# Reading a nanobody interface on a Lentzea anti-sigma factor

An aspartate projects from one of the target's helices, with other acidic residues on one side and a patch of leucine, methionine and valine on the other. The target is an anti-sigma regulatory factor (Ser/Thr protein kinase) from Lentzea, possibly a single domain of it, and the binder is a 115-residue nanobody. Every structure and outcome here is computed, and none comes from the bench.

Target sequence: MDDDAGTRTTREIDNDLSEIGRARAWVRDQVSGLSPDQAEDVVLAADELISNALRHSVAPRRLHLVRGPAFLRVEVEDGSPVPATPREGTLTGGRGMMLVGVLAAQWGQRATGQGKVVWAEFTLA

Starting binder: QVQLQESGGGLVQAGGSLRLSCAASGSISDIYKMTWYRQAPGKQREWVATMYYFGNIVYASSVEGRFTLSRDNAKNTVYLQMNSLKPEDTAVYYCNLKDVYGDYWGQGTQVTVSS

Numbering runs sequentially along each chain, without an antibody scheme. That aspartate is the target's D41, which forms a salt bridge with the binder's K33. Each variant is built on the best design so far, the incumbent, and only a new incumbent passes its changes on.

## 1. N to K at position 56

Next to the incumbent, the variant with N to K at position 56 is predicted to bind about equally well. This CDR2 residue trades a hydrogen bond to the target's E40 for a salt bridge. Its charge also approaches the target's positive R28, and a few neighboring contacts lapse, which may cancel the gain.

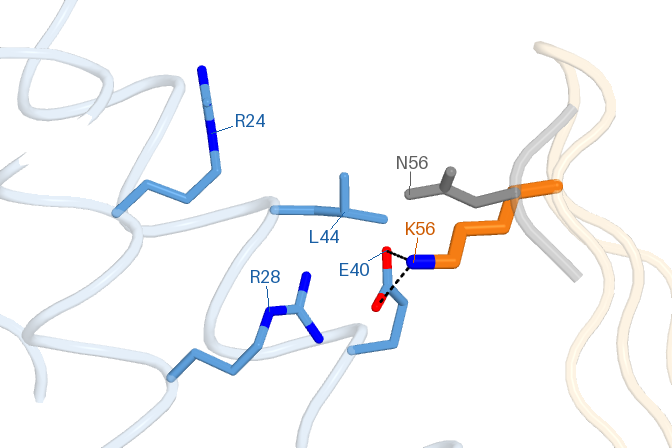
N to K at position 56 (old side chain gray, new orange), with target R24, R28, E40 and L44 in blue. Here and below, any dashes link polar atoms that lie close in one sampled model; the description keeps to bonds found in a majority of the models.

## 2. K to L at position 98

Predicted binding after K to L at position 98 is far weaker. The CDR3 lysine lies against the target's V102 and hydrogen-bonds to its backbone; with leucine, no reliable complex emerges. Lysine's reach and polar tip may both matter.

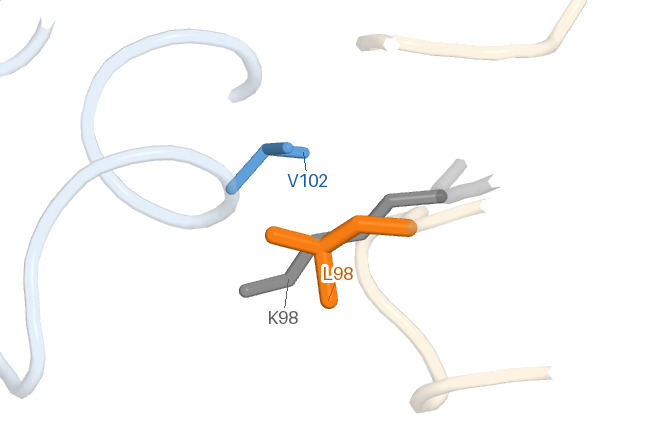
K to L at position 98, overlaid on the earlier pose, with target V102.

## 3. Y to W at position 52

The computed verdict on Y to W at position 52 is roughly neutral. This CDR2 tyrosine hydrogen-bonds to the target's D41 and D37 backbone and rests against E40, D41, L44 and L103. Tryptophan loses the backbone bond and L103 but keeps the D41 bond and much of the packing, which apparently suffices.

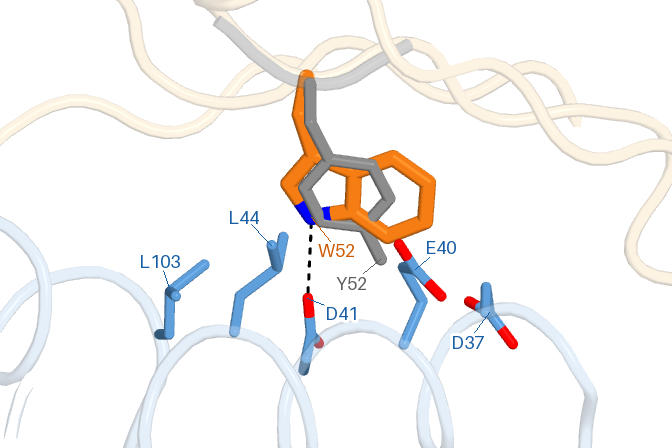
Y to W at position 52, with target D37, E40, D41, L44 and L103.

## 4. F to N at position 54

If the binder takes on F to N at position 54, its engagement is predicted to improve. The CDR2 phenylalanine lies against the target's R95, whereas asparagine only grazes L44. The binder's Y32 leaves the target's M98 and hydrogen-bonds to R95, so removing the ring may let that target loop settle differently. This variant becomes the incumbent.

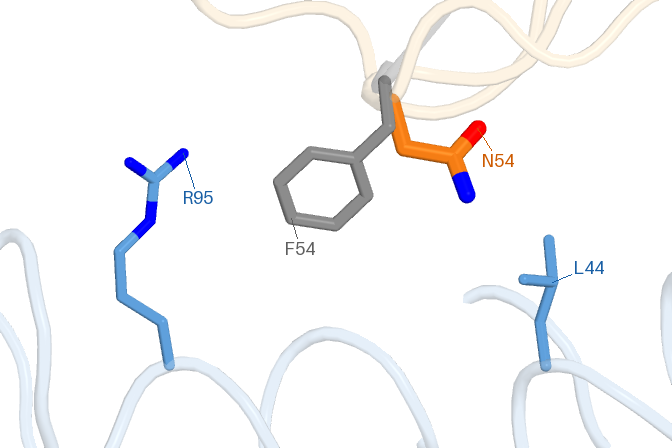
F to N at position 54, with target L44 and R95.

## 5. T to I at position 50, V to I at position 100

Modelled binding with T to I at position 50 and V to I at position 100 trails the incumbent's by far. CDR2 residue 50 brushes the target's D37 either way, while CDR3 residue 100 keeps M98 but trades V102 for L99. The binder's W47 also loses the target's P36. Added bulk may disturb the fit, but neither change can be blamed alone.

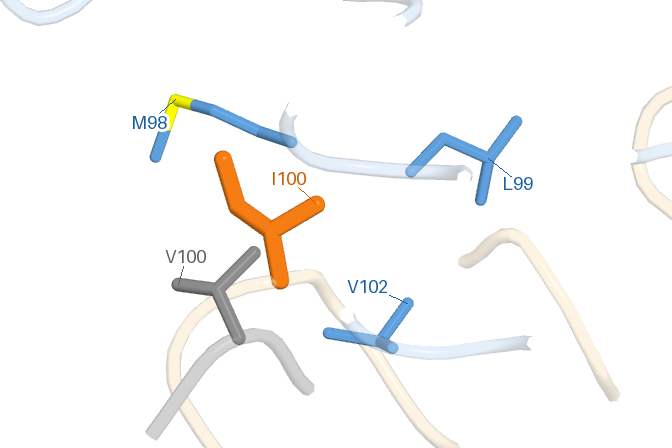
V to I at position 100, with target M98, L99 and V102.

## 6. N to D at position 54

Carrying N to D at position 54, the modelled complex appears less stable. The light touch on the target's L44 disappears, with nothing steady replacing it. Aspartate matches asparagine in size, so its negative charge near an acidic helix is the likely problem.

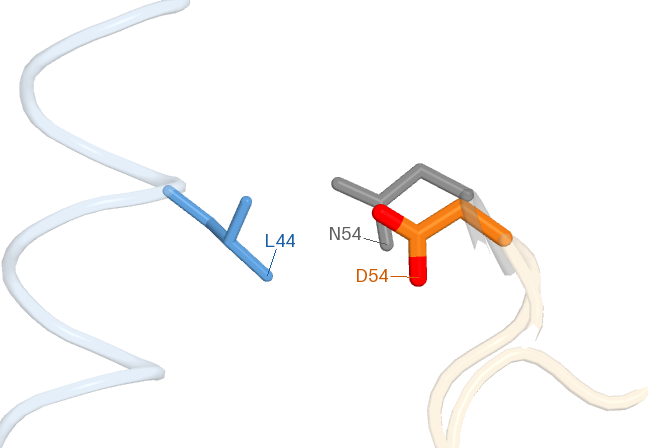
N to D at position 54, with target L44.

## 7. K to G at position 98, V to A at position 100

Next to the incumbent, the variant with K to G at position 98 and V to A at position 100 is predicted to bind far worse. Both original side chains touch the target's V102, and the valine also meets M98. Trimming them plausibly removes a CDR3 anchor, and no dependable pose is found. Their separate contributions are unresolved.

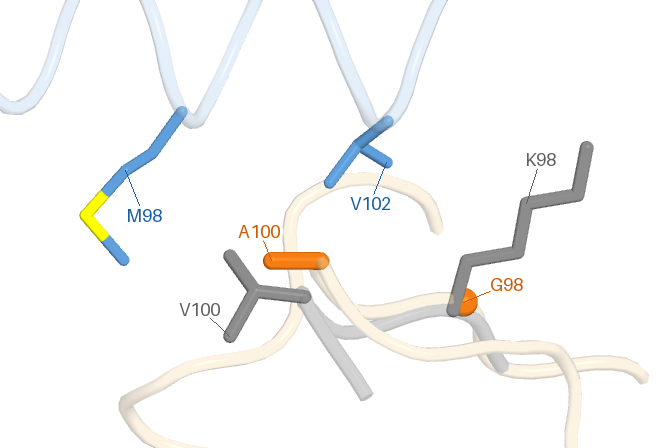
K to G at position 98 and V to A at position 100, overlaid on the earlier pose, with target M98 and V102.

## 8. Y to L at position 101

Expected binding after Y to L at position 101 is about the same. Neither side chain at this CDR3 position touches the target steadily. The bond from binder Y32 to target R95 disappears at no evident cost.

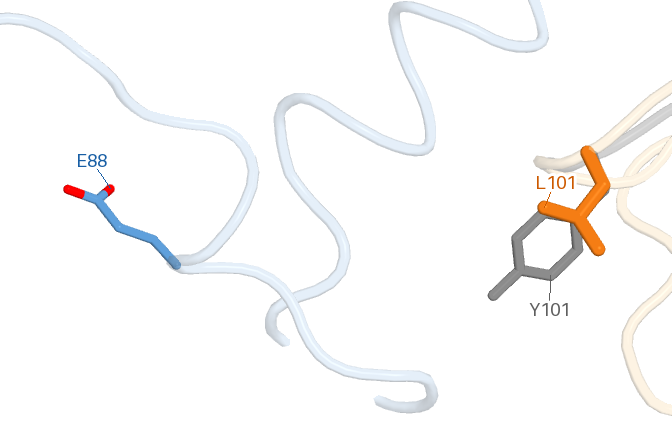
Y to L at position 101, with target E88.

## 9. Y to N at position 101

The computed verdict on Y to N at position 101 is essentially neutral. Asparagine also makes no lasting contact, and the binder's Y32 again loses its hydrogen bond. That bond now looks insufficient to explain variant 4.

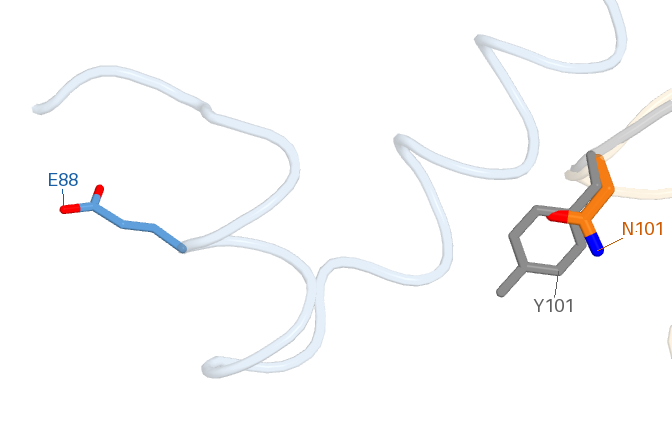
Y to N at position 101, with target E88.

## 10. Y to N at position 52

With Y to N at position 52, engagement is expected to be impaired. Asparagine hydrogen-bonds to the target's E40 and touches L44, but loses the bonds to D41 and the D37 backbone. The binder shifts, its K33 and T50 gaining polar contacts with the target's D37 as its K98 leaves the target's V102. These new bonds seem a poor exchange for the ring.

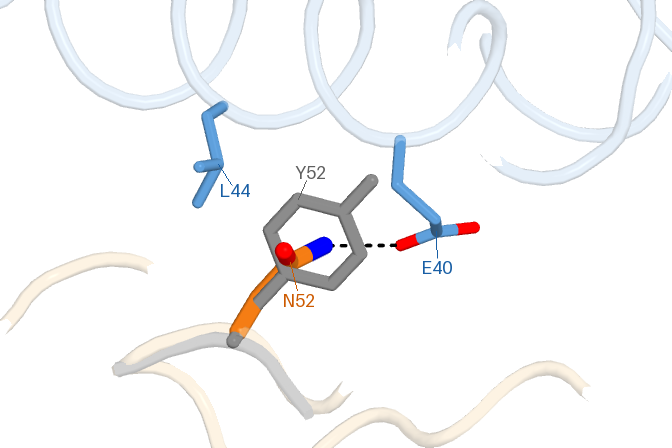
Y to N at position 52, the old binder overlaid on the new pose, with target E40 and L44.

## 11. N to D at position 54, V to F at position 58

Predicted binding with N to D at position 54 and V to F at position 58 falls far behind the incumbent's. The aspartate makes no steady contact, and CDR2 residue 58 leaves the target's P36 and D37 for E40. The loss exceeds that from aspartate alone, suggesting that phenylalanine is too bulky for the valine's spot.

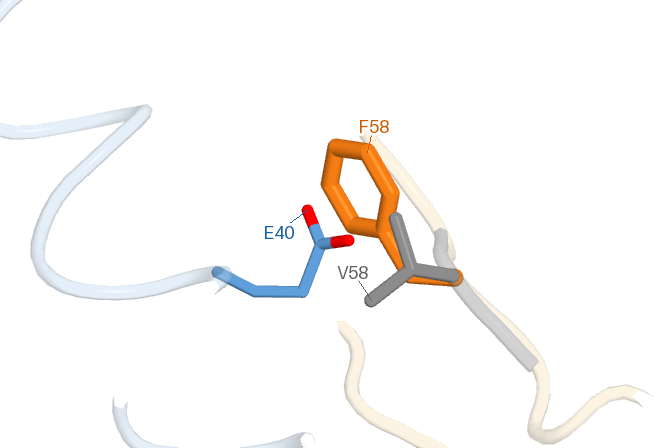
V to F at position 58, the old binder overlaid on the new pose, with target E40.

## 12. M to A at position 34, N to D at position 54

Carrying M to A at position 34 and N to D at position 54, the computed complex looks less stable. CDR1 residue 34 has no steady target contact in either form. The aspartate now sits near the target's E40, supporting the idea of repulsion, and the loss resembles that from aspartate alone.

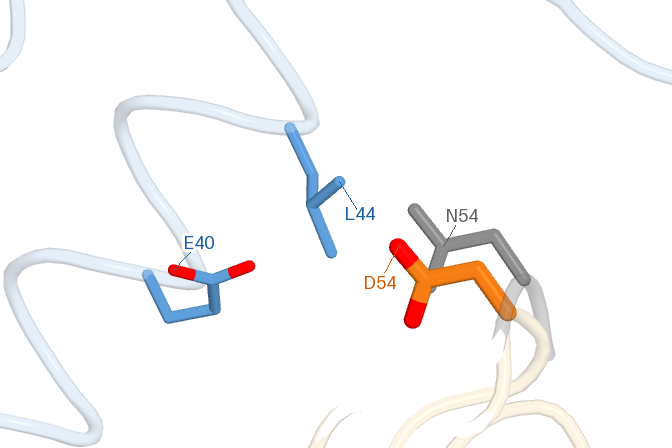
N to D at position 54, with target E40 and L44.

## 13. Y to F at position 59

The variant with Y to F at position 59 is predicted to bind about as well as the incumbent. Either ring only skims the target's P36, so this CDR2 hydroxyl seems dispensable.

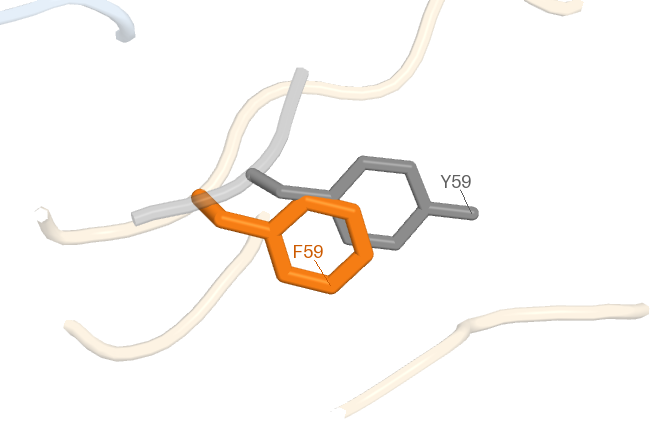
Y to F at position 59, with no target residue near enough to draw.

## 14. Y to R at position 32, Y to E at position 59

Modelled binding after Y to R at position 32 and Y to E at position 59 is little changed. In CDR1, arginine gives up the target's R95 but still lies against L99 and V102, presumably through its carbon chain. Glutamate at 59 stays at the fringe, by the target's P36.

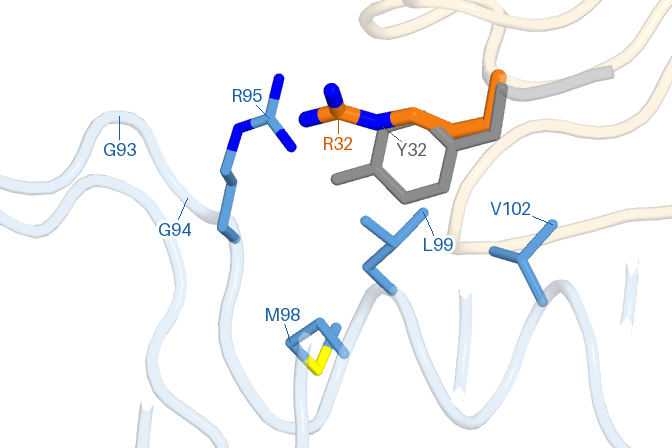
Y to R at position 32, with target G93, G94, R95, M98, L99 and V102.

## 15. Y to I at position 32, N to K at position 56

The computed verdict on Y to I at position 32 with N to K at position 56 is stabilizing. Isoleucine releases the target's R95 and keeps L99 and V102, a natural hydrophobic match. Lysine swaps a hydrogen bond for packing on the target's E40, near R28. The binder's Y101 gains the target's M98, while Y52 loses L103. Lysine was neutral on an earlier background, but isoleucine is untested alone, so the credit goes to the pair. This variant becomes the incumbent.

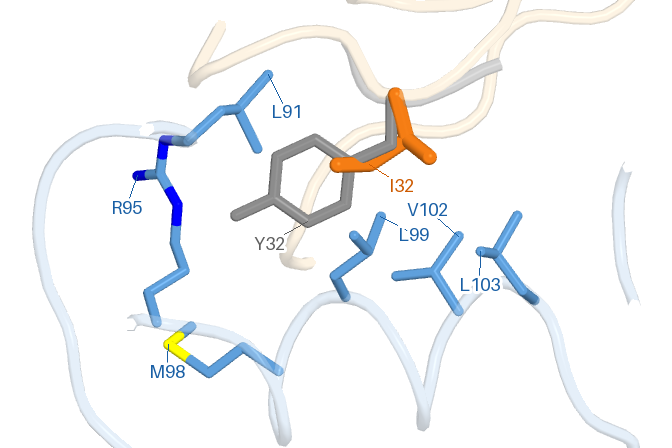
Y to I at position 32, with target L91, R95, M98, L99, V102 and L103.

## 16. Y to D at position 52

If the binder takes on Y to D at position 52, its engagement will likely be severely impaired. No credible pose remains. The change removes the ring and its hydrogen bonds, and probably sets a negative charge against the target's D37, E40 and D41.

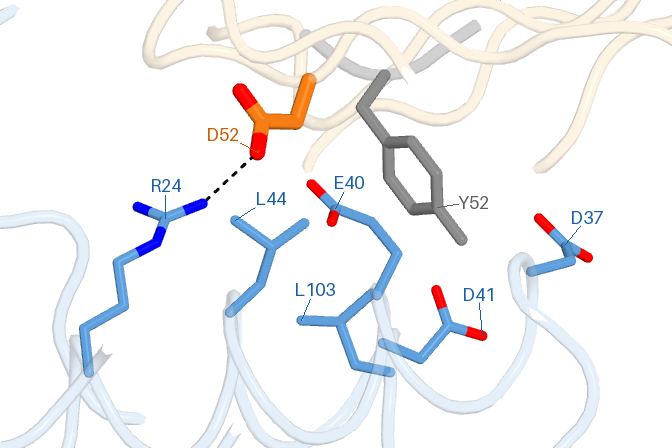
Y to D at position 52, with target R24, D37, E40, D41, L44 and L103.

## What the target wants

The best design is variant 15, carrying Y to I at position 32, F to N at position 54 and N to K at position 56. It is predicted to bind far better than the start, with a confidently modelled interface.

Final binder: QVQLQESGGGLVQAGGSLRLSCAASGSISDIIKMTWYRQAPGKQREWVATMYYNGKIVYASSVEGRFTLSRDNAKNTVYLQMNSLKPEDTAVYYCNLKDVYGDYWGQGTQVTVSS

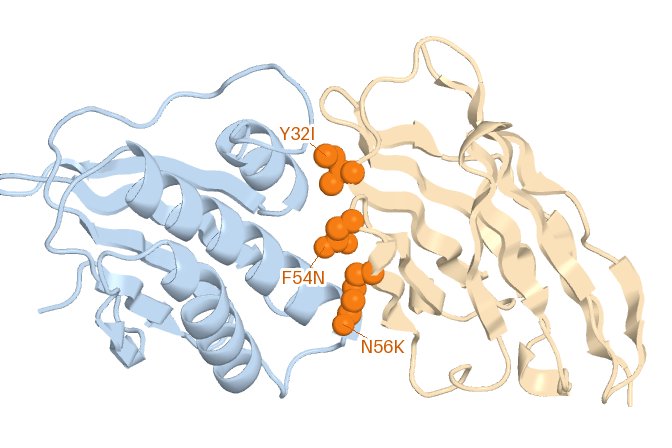
The final complex, target pale blue and binder pale orange, with side chains that differ from the start as orange spheres.

Along the target's acidic helix, the predictions favor a large, hydrogen-bonding aromatic at binder position 52, either tyrosine or tryptophan. They favor neutral asparagine at 54 and compact valine at 58, while 56 accepts asparagine or lysine. The binder's K33 pairs with the target's D41, W47 covers P36 and D37, and D30 pairs with R95, though none of these three was varied.

On the target's hydrophobic patch of M98, L99 and V102, the predictions favor binder K98, V100 and a side chain at 32 with carbon to pack, such as isoleucine. Binder positions 59 and 101 appear tolerant. The predictions argue against negative charge at 52 or 54, a small side chain at 52, replacing K98, and probably extra bulk at 58.